The target is FMN-dependent NADH-azoreductase from Cupriavidus oxalaticus: MREDVLNAKYAVLAKREHTPAQAIAWETVQRETARLFGYDVFVISTPMWNWGLPYRLKHYIDVITQPGLTFKWTPERGYEGLVLGRRAVVAYASSFDYGDGSPLARFDHQKGYLEDWLRMIGIDDIRTIAFGPTHPDAPAMPAARAQALKQAEALARTL

The starting design is a 63-residue minibinder: MKKLYAILVVSDPKDLSKEEKAEVEKQIKIIKAVEKNNDLSGQLSLYYSSKNGDSKIEEKKLE

Predicted complex (target, then binder):
């Protein structure tokens, strides 16, 4: 998260006025979060880099995950999402099979993070497609690809 | 009419292997199929990222 965005967020939480740089940064935050509310279905298609999210996707998450805009928090209820009535499709691409039952499953720090984040902002209807393995030498690649394509076609018919 | 917002994270085209380029095209095909089969009006944000730190965002309507 850029320093101007972070400082603009803290000024809002503290009910202080923004500097000109903070006001510009906060306008970006408000525009990006407002965009979410103009859409009904979100599709996120992402590779796995270094067992996690690419930094650009994480930056987007940090920009739009804002108290009072995409979630709220109270002592009585904790976190409650505000992006309600929407659904998400997440397509994961990875070089190897990181799915359940794979010896690599424990290294997947992307899927759990991203789906928990979607739930945290209020998106509970999450459909997933896994395109791993994409590496040509991966042993399970042919079967996993056929299944992923079939699931993607079925999903595309039902949203 | 329901609206679709898609975010596709890709490597910089100059950094993509042949296999990675094929994977990006499959991801785009899925997004287009979701849009078409659900009668959605969609927008795509392409988040280009290079492993050497260069990055850019391209937005366009899905067709």
């Amino acid at each position: 998260m850029r320093e101007d965005v972070l400082n603009a967020k803290y000024a809002v939480l503290a009910k202080r006025e923004h500097t000109p740089a903070q006001a510009i940064a906060w306008e970006t935050v408000q525009r990006e979060t407002a965009r979410l509310f103009g859409y009904d279905v979100f599709v996120i298609s992402t590779p796995m880099w270094n067992w996690g999210l690419p930094y650009r996707l994480k930056h987007y998450i940090d920009v739009i995950t804002q108290p009072g805009l995409t979630f709220k928090w109270t002592p009585e209820r904790g976190y409650e999402g505000l992006v309600l009535g929407r659904r998400a499709v997440v397509a994961y691409a990875s070089s190897f099979d990181y799915g359940d039952g794979s010896p690599l499953a424990r290294f997947d720090h992307q899927k759990g993070y991203l789906e928990d984040w979607l739930r945290m902002i209020g998106i509970d209807d999450i459909r997933t497609i896994a395109f791993g393995p994409t590496h040509p030498d991966a042993p399970a690649m042919p079967a996993a690809r056929a299944q992923a394509l079939k699931q993607a076609e079925a999903l595309a018919r039902t949203l | 009419m329901k609206k679709l917002y898609a975010i596709l994270v890709v490597s910089d085209p100059k950094d993509l292997s042949k296999e990675e380029k094929a994977e990006v095209e499959k991801q785009i095909k899925i997004i287009k199929a979701v849009e078409k089969n659900n009668d959605l009006s969609g927008q795509l944000s392409l988040y280009y990222s290079s492993k050497n730190g260069d990055s850019k965002i391209e937005e366009k309507k899905l067709e």

The site centers on a target strand, V41 through P47, which pairs with the binder's first strand through backbone hydrogen bonds. On one side, the binder's helix lies against the target's F131 and a helical stretch running from R145 to A156. On the other, the binder's second and third strands meet the target's R35, Y39, Y55, R56 and Y60.

Every structure here, and every verdict on binding, comes from computation rather than measurement. Mutations always refer to the binder, and each variant is compared with the working design, the best one so far.

## Along the helix

Would E19S/V34I/N38D make the binder better? Probably not; predicted binding looks about the same. In the helix, I34 trades valine's contacts with the target's A156 and L159 for V43, V89 and A152. Just beyond it, D38 loses asparagine's hydrogen bonds to the target backbone, while position 19 contributes little either way. Gains and losses may cancel, and the starting design stays.

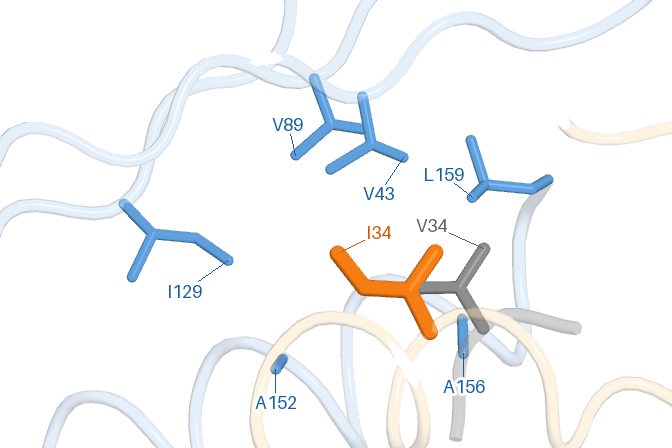
V34I near the target's V43, V89 and A152, with the old side chain in gray, the new one in orange and target residues in blue. Here and below, any dashes link polar atoms that lie close in one sampled model; the text follows the consensus of the predictions, so the two can differ.

## Positions 23 and 34

Is binding worse or better with E23V/V34Y? Neither; it is predicted to be roughly unchanged. Y34 keeps the target's A156 and L159 and also reaches V41, but the shorter V23 gives up glutamate's packing against A93, F131 and T134. Neither mutation is carried forward.

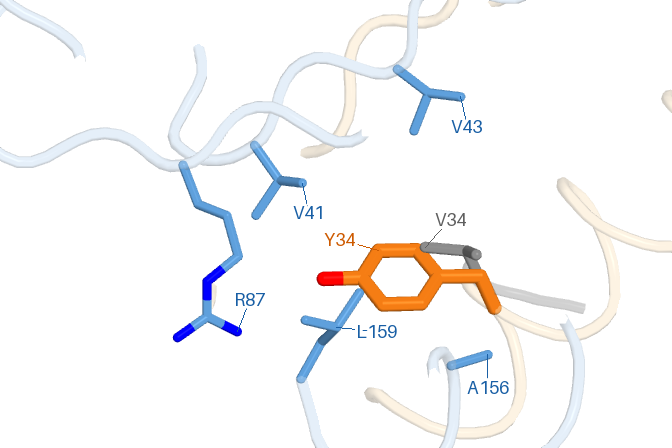
V34Y beside the target's V41, A156 and L159.

## Histidine, glycine and tryptophan

Which way does K2H/I7G/Q43W shift affinity? Downward, by prediction, and the complex has no reliable modelled arrangement. In the working design, K2 touches the target's D40, Q43 hydrogen-bonds to Y39, and I7 joins the strand pairing while resting on Y60. Glycine tends to destabilize strands, which makes I7G a plausible but unproven cause.

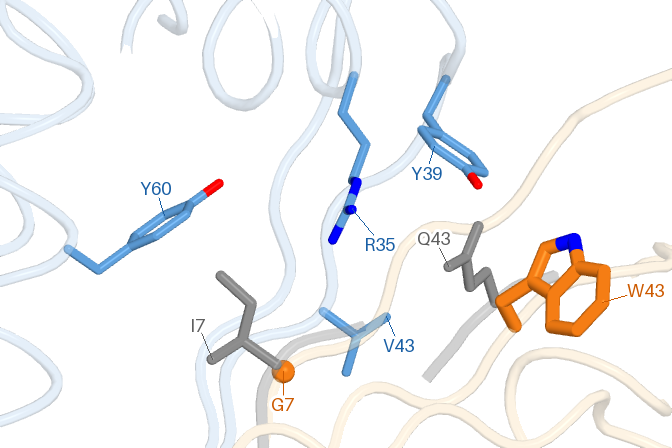
I7G and Q43W with the target's Y39, V43 and Y60.

## Positions 26 and 43

If I introduce K26F/Q43E, does binding go down? No, it is predicted to go up. In the helix, K26 sat near the target's R145, a like charge. Phenylalanine removes that repulsion and nestles against I129, F131, A148 and L149, a hydrophobic patch well suited to a ring. On the second strand, E43 keeps glutamine's hydrogen bond to the target's Y39. F26 is the likelier contributor, and both join the working design.

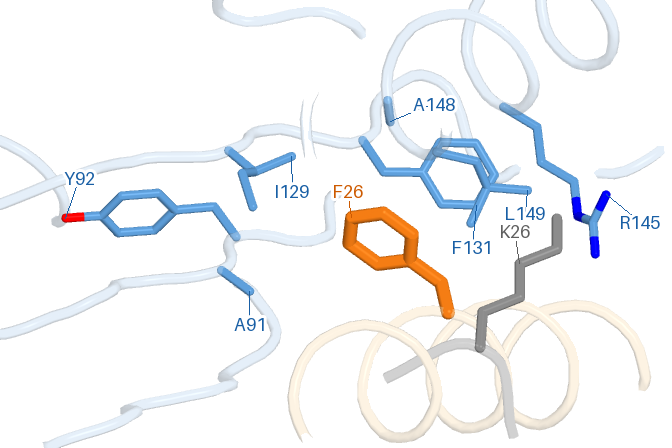
K26F among the target's I129, F131, R145, A148 and L149.

## Two tyrosines and a valine

Would Y5Q/V34I/Y47L improve the binder? Probably, yes; predicted binding rises. Q5 preserves the strand pairing and contact with the target's Y39, though it loses R35 and F42. I34 again reaches the target's nonpolar V43, V89 and A152. On the second strand, L47 keeps the target's Y60 and exchanges R56 for L57. Closer hydrophobic packing may explain the gain, though V34I brought no net benefit in its earlier combination. All three are kept.

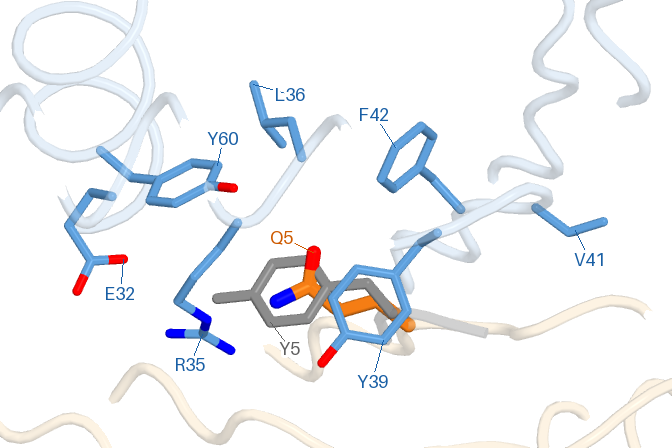
Y5Q near the target's R35, Y39 and F42.

## A charge reversal and a hydroxyl

Is binding worse or better with K2E/E19G/F26Y? Worse, in the model. E2 gains a salt bridge to the target's R87 but sits beside negatively charged D40, and G19 mostly loses contact with P136. Y26 hydrogen-bonds to the backbone of the target's R145 while leaving F131 and A148, which suggests the hydroxyl draws the ring off its patch. The working design stands.

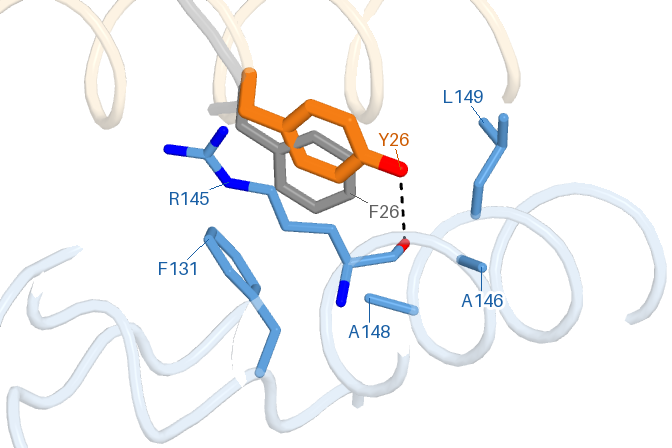
F26Y with the target's F131, R145 and A148.

## Within the first strand

In which direction does Q5Y/L8P/V9A move affinity? Sharply downward, according to the prediction. Y5 regains the target's R35 and F42, but A9 no longer reaches P47 and P54 as valine did. Position 8 only grazes the target's S45 either way, yet proline lacks a backbone NH and fits poorly in a strand. Since earlier designs tolerated Y5, the other two mutations are the likelier culprits.

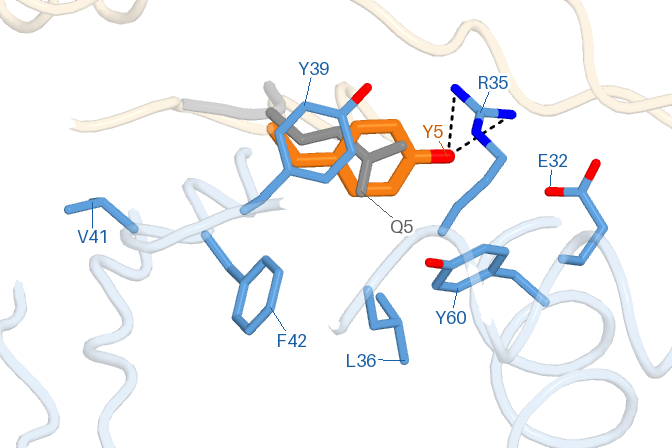
Q5Y beside the target's R35, L36, Y39 and F42.

## Neighboring helical turns

If I make E23D/F26I, does binding drop? Yes, a drop is predicted. D23 exchanges a hydrogen bond with the target's T134 for a salt bridge to R145. I26 still touches the target's F131 but loses R145 and A148. Isoleucine is hydrophobic too, so the ring's breadth may be what matters here.

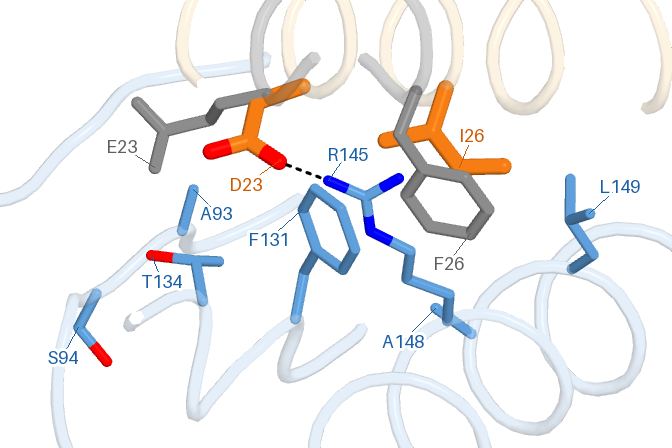
F26I and E23D near the target's F131, T134, R145 and A148.

## Polar residues on the sheet

Would L4H/I7T/S49K help? Probably not; modelled binding looks worse. H4 loses the target's V43, and T7 keeps its backbone hydrogen bonds but lets go of I44 and Y60. On the second strand, K49 puts a positive charge beside the target's R56. Lost hydrophobic contact and added repulsion could both contribute.

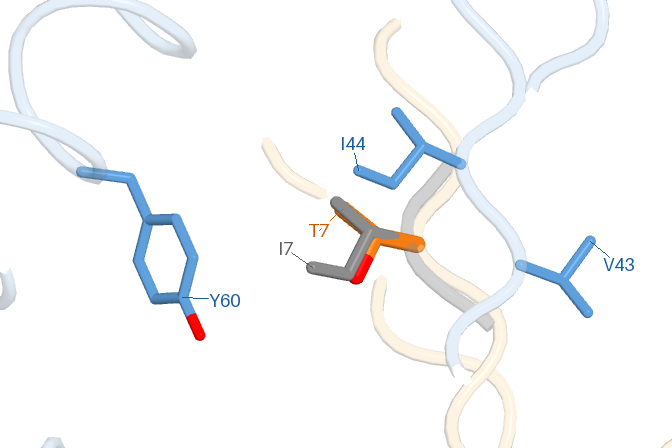
I7T with the target's V43, I44 and Y60.

## Positions 6, 7 and 11

Does A6I/I7L/S11F weaken binding or strengthen it? It is expected to weaken it. I6 now rests on the target's V43, the loop residue F11 reaches W49, and L7 retains isoleucine's partners. Elsewhere, the binder's I34 loses the target's V89, and its S49 loses R56. The contacts give no clear explanation for the decline.

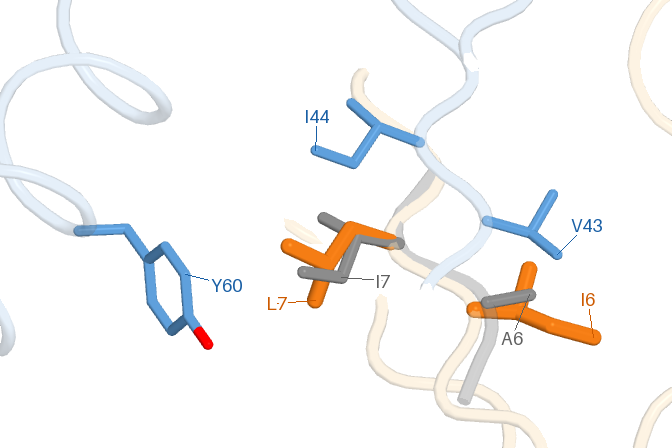
I7L and A6I beside the target's V43, I44 and Y60.

## One strand site, one helix site

Which way does affinity go with V9N/I30Y? Far downward, by prediction, with no dependable placement of the binder. V9 normally sits among the target's T46, P47, P54 and L57, while I30 lies against A148, L149 and A152. Asparagine may be too polar for the first spot, or tyrosine too bulky for the second.

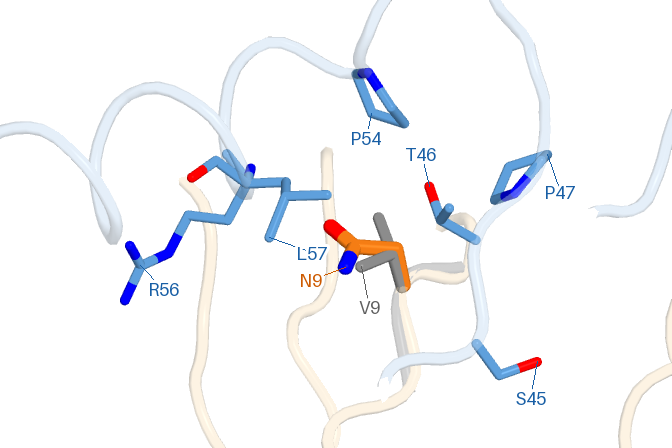
V9N among the target's T46, P47, P54 and L57.

## Small aliphatic swaps

If I introduce L4I/I34V, does binding fall? Yes, it falls in the model. I4 touches the target's V41 and V43 just as leucine did. V34 keeps V89 and A152 but trades the target's V43 for L155. Isoleucine's extra carbon may help it reach the target strand, though an effect of L4I cannot be excluded.

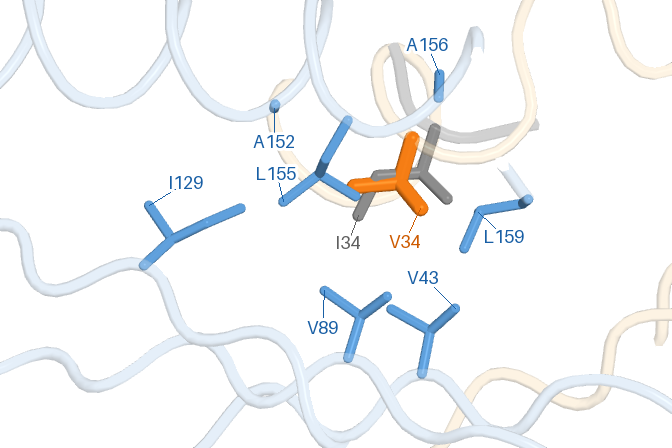
I34V with the target's V43, V89, A152 and L155.

## Aromatics on the helix

Would E19Y/K29W make a better binder? Probably not; predicted affinity declines. Y19 adds the target's H135 to its contact with P136, and W29 spreads over L149, A152 and E153, where lysine only brushed L149. Meanwhile the binder's K2 loses the target's D40 and L159, and F26 loses R145. The new bulk may disturb existing contacts.

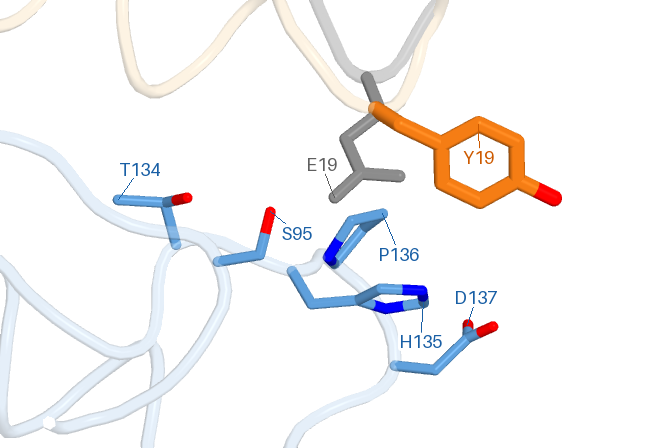
E19Y near the target's H135 and P136.

## Three aliphatic replacements

Is binding worse or better with L4V/E23L/L40I? The prediction is worse. V4 loses the target's V43, and I40, on the second strand, drops an already faint contact. L23 gains the target's F131, but its side chain cannot hydrogen-bond to T134 as glutamate did. These small losses may outweigh the new packing.

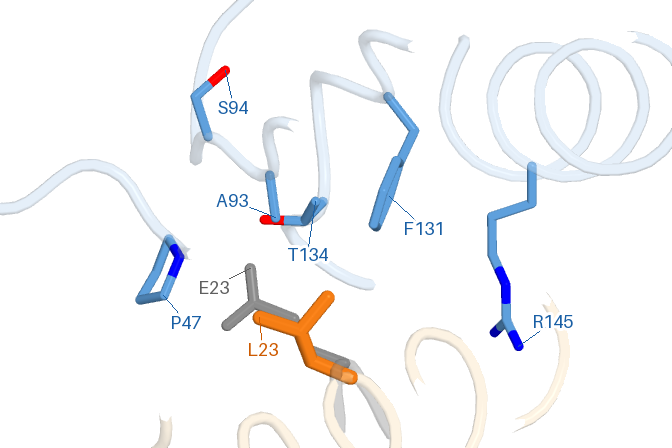
E23L beside the target's F131 and T134.

## Charges at 6 and 47

How does A6K/L47E shift affinity? It likely drops, by computation. K6, like alanine, hardly reaches the target's V43. E47 loses leucine's packing against the target's L57 and Y60 and forms no lasting salt bridge with nearby R56. That surface appears to prefer a nonpolar partner.

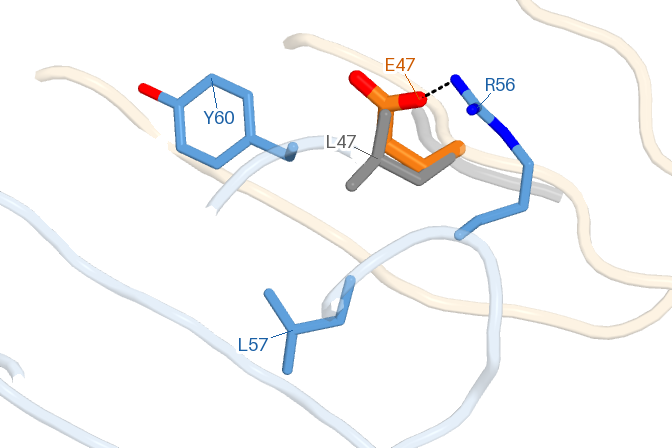
L47E near the target's R56, L57 and Y60.

## Positions 29 and 48

If I make K29Y/Y48E, does binding go down? Yes, it is expected to. Y29 covers the target's L149, A152 and E153 and hydrogen-bonds to E153, while position 48 stays marginal to R56. As with W29, the binder's K2 loses the target's L159 and F26 loses R145, hinting that a large ring here costs contacts elsewhere.

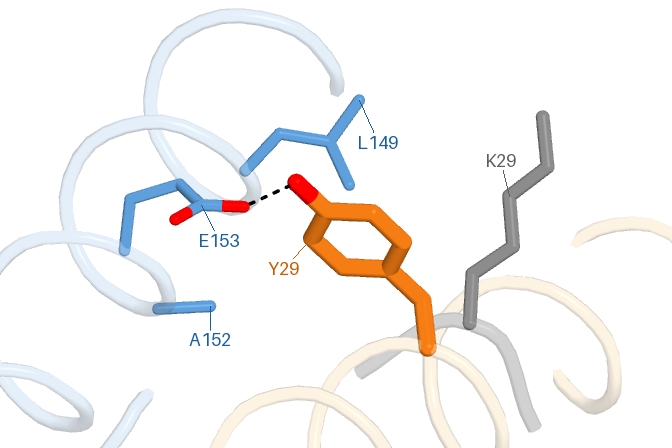
K29Y with the target's L149, A152 and E153.

## The second and third strands

Would S49L/I57K improve the binder? Probably, yes, and the predicted gain is large. Serine touched only the target's R56; L49 packs on both Y55 and R56, without the like charge that K49 brought. I57 had no stable partner, whereas K57 forms a salt bridge with the target's E32, despite having R35 nearby. Either or both could drive the gain, and both are kept.

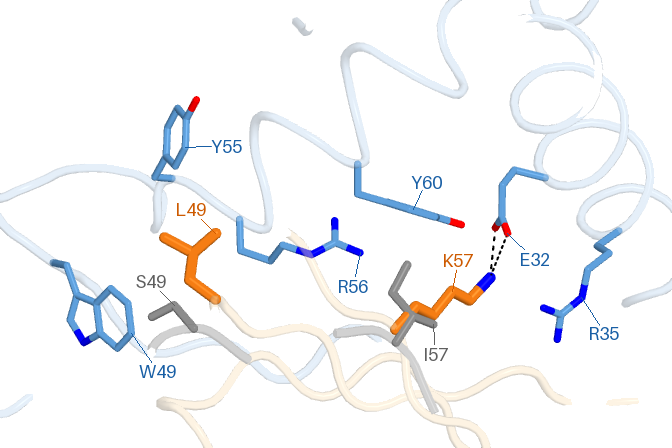
S49L and I57K with the target's E32, R35, Y55 and R56.

## What this target wants

The best design overall carries Y5Q/K26F/V34I/Q43E/Y47L/S49L/I57K, and its sequence is: MKKLQAILVVSDPKDLSKEEKAEVEFQIKIIKAIEKNNDLSGELSLLYLSKNGDSKKEEKKLE

It is predicted to bind far better than the starting design, with a confidently modelled interface.

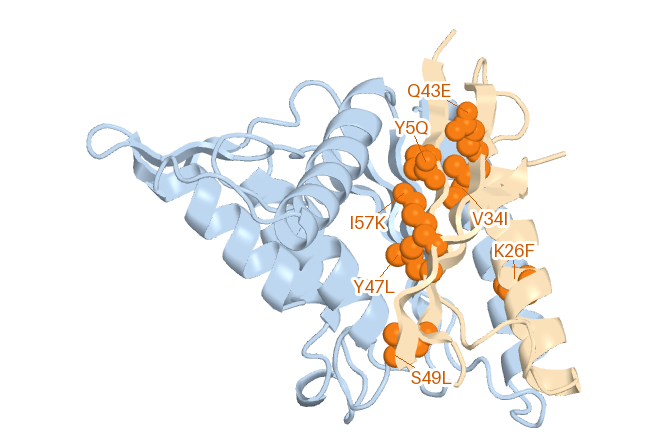
The final complex, with the target in pale blue, the binder in pale orange and the side chains that differ from the start as orange spheres.

Because mutations came in groups, individual preferences remain inferences. The predictions favor an intact first strand paired with the target's V41 to S45, with hydrophobic L4, I7 and V9 alongside. On the binder's helix, they favor phenylalanine at 26 for the patch around the target's F131 and A148, isoleucine at 30 for L149 and A152, and isoleucine at 34 for V43 and V89.

Across the sheet, they favor leucines at 47 and 49 against the target's Y55, R56 and Y60. Polar residues fit where they have partners: the binder's Q5 and E43 hydrogen-bond to the target's Y39, while K57 and E59 pair with the target's E32 and R35.

The predictions argue against glycine or proline in the pairing strand, smaller or polar residues at 4, 7 and 9, charges at 47 and 49, and large aromatics at 29 or 30.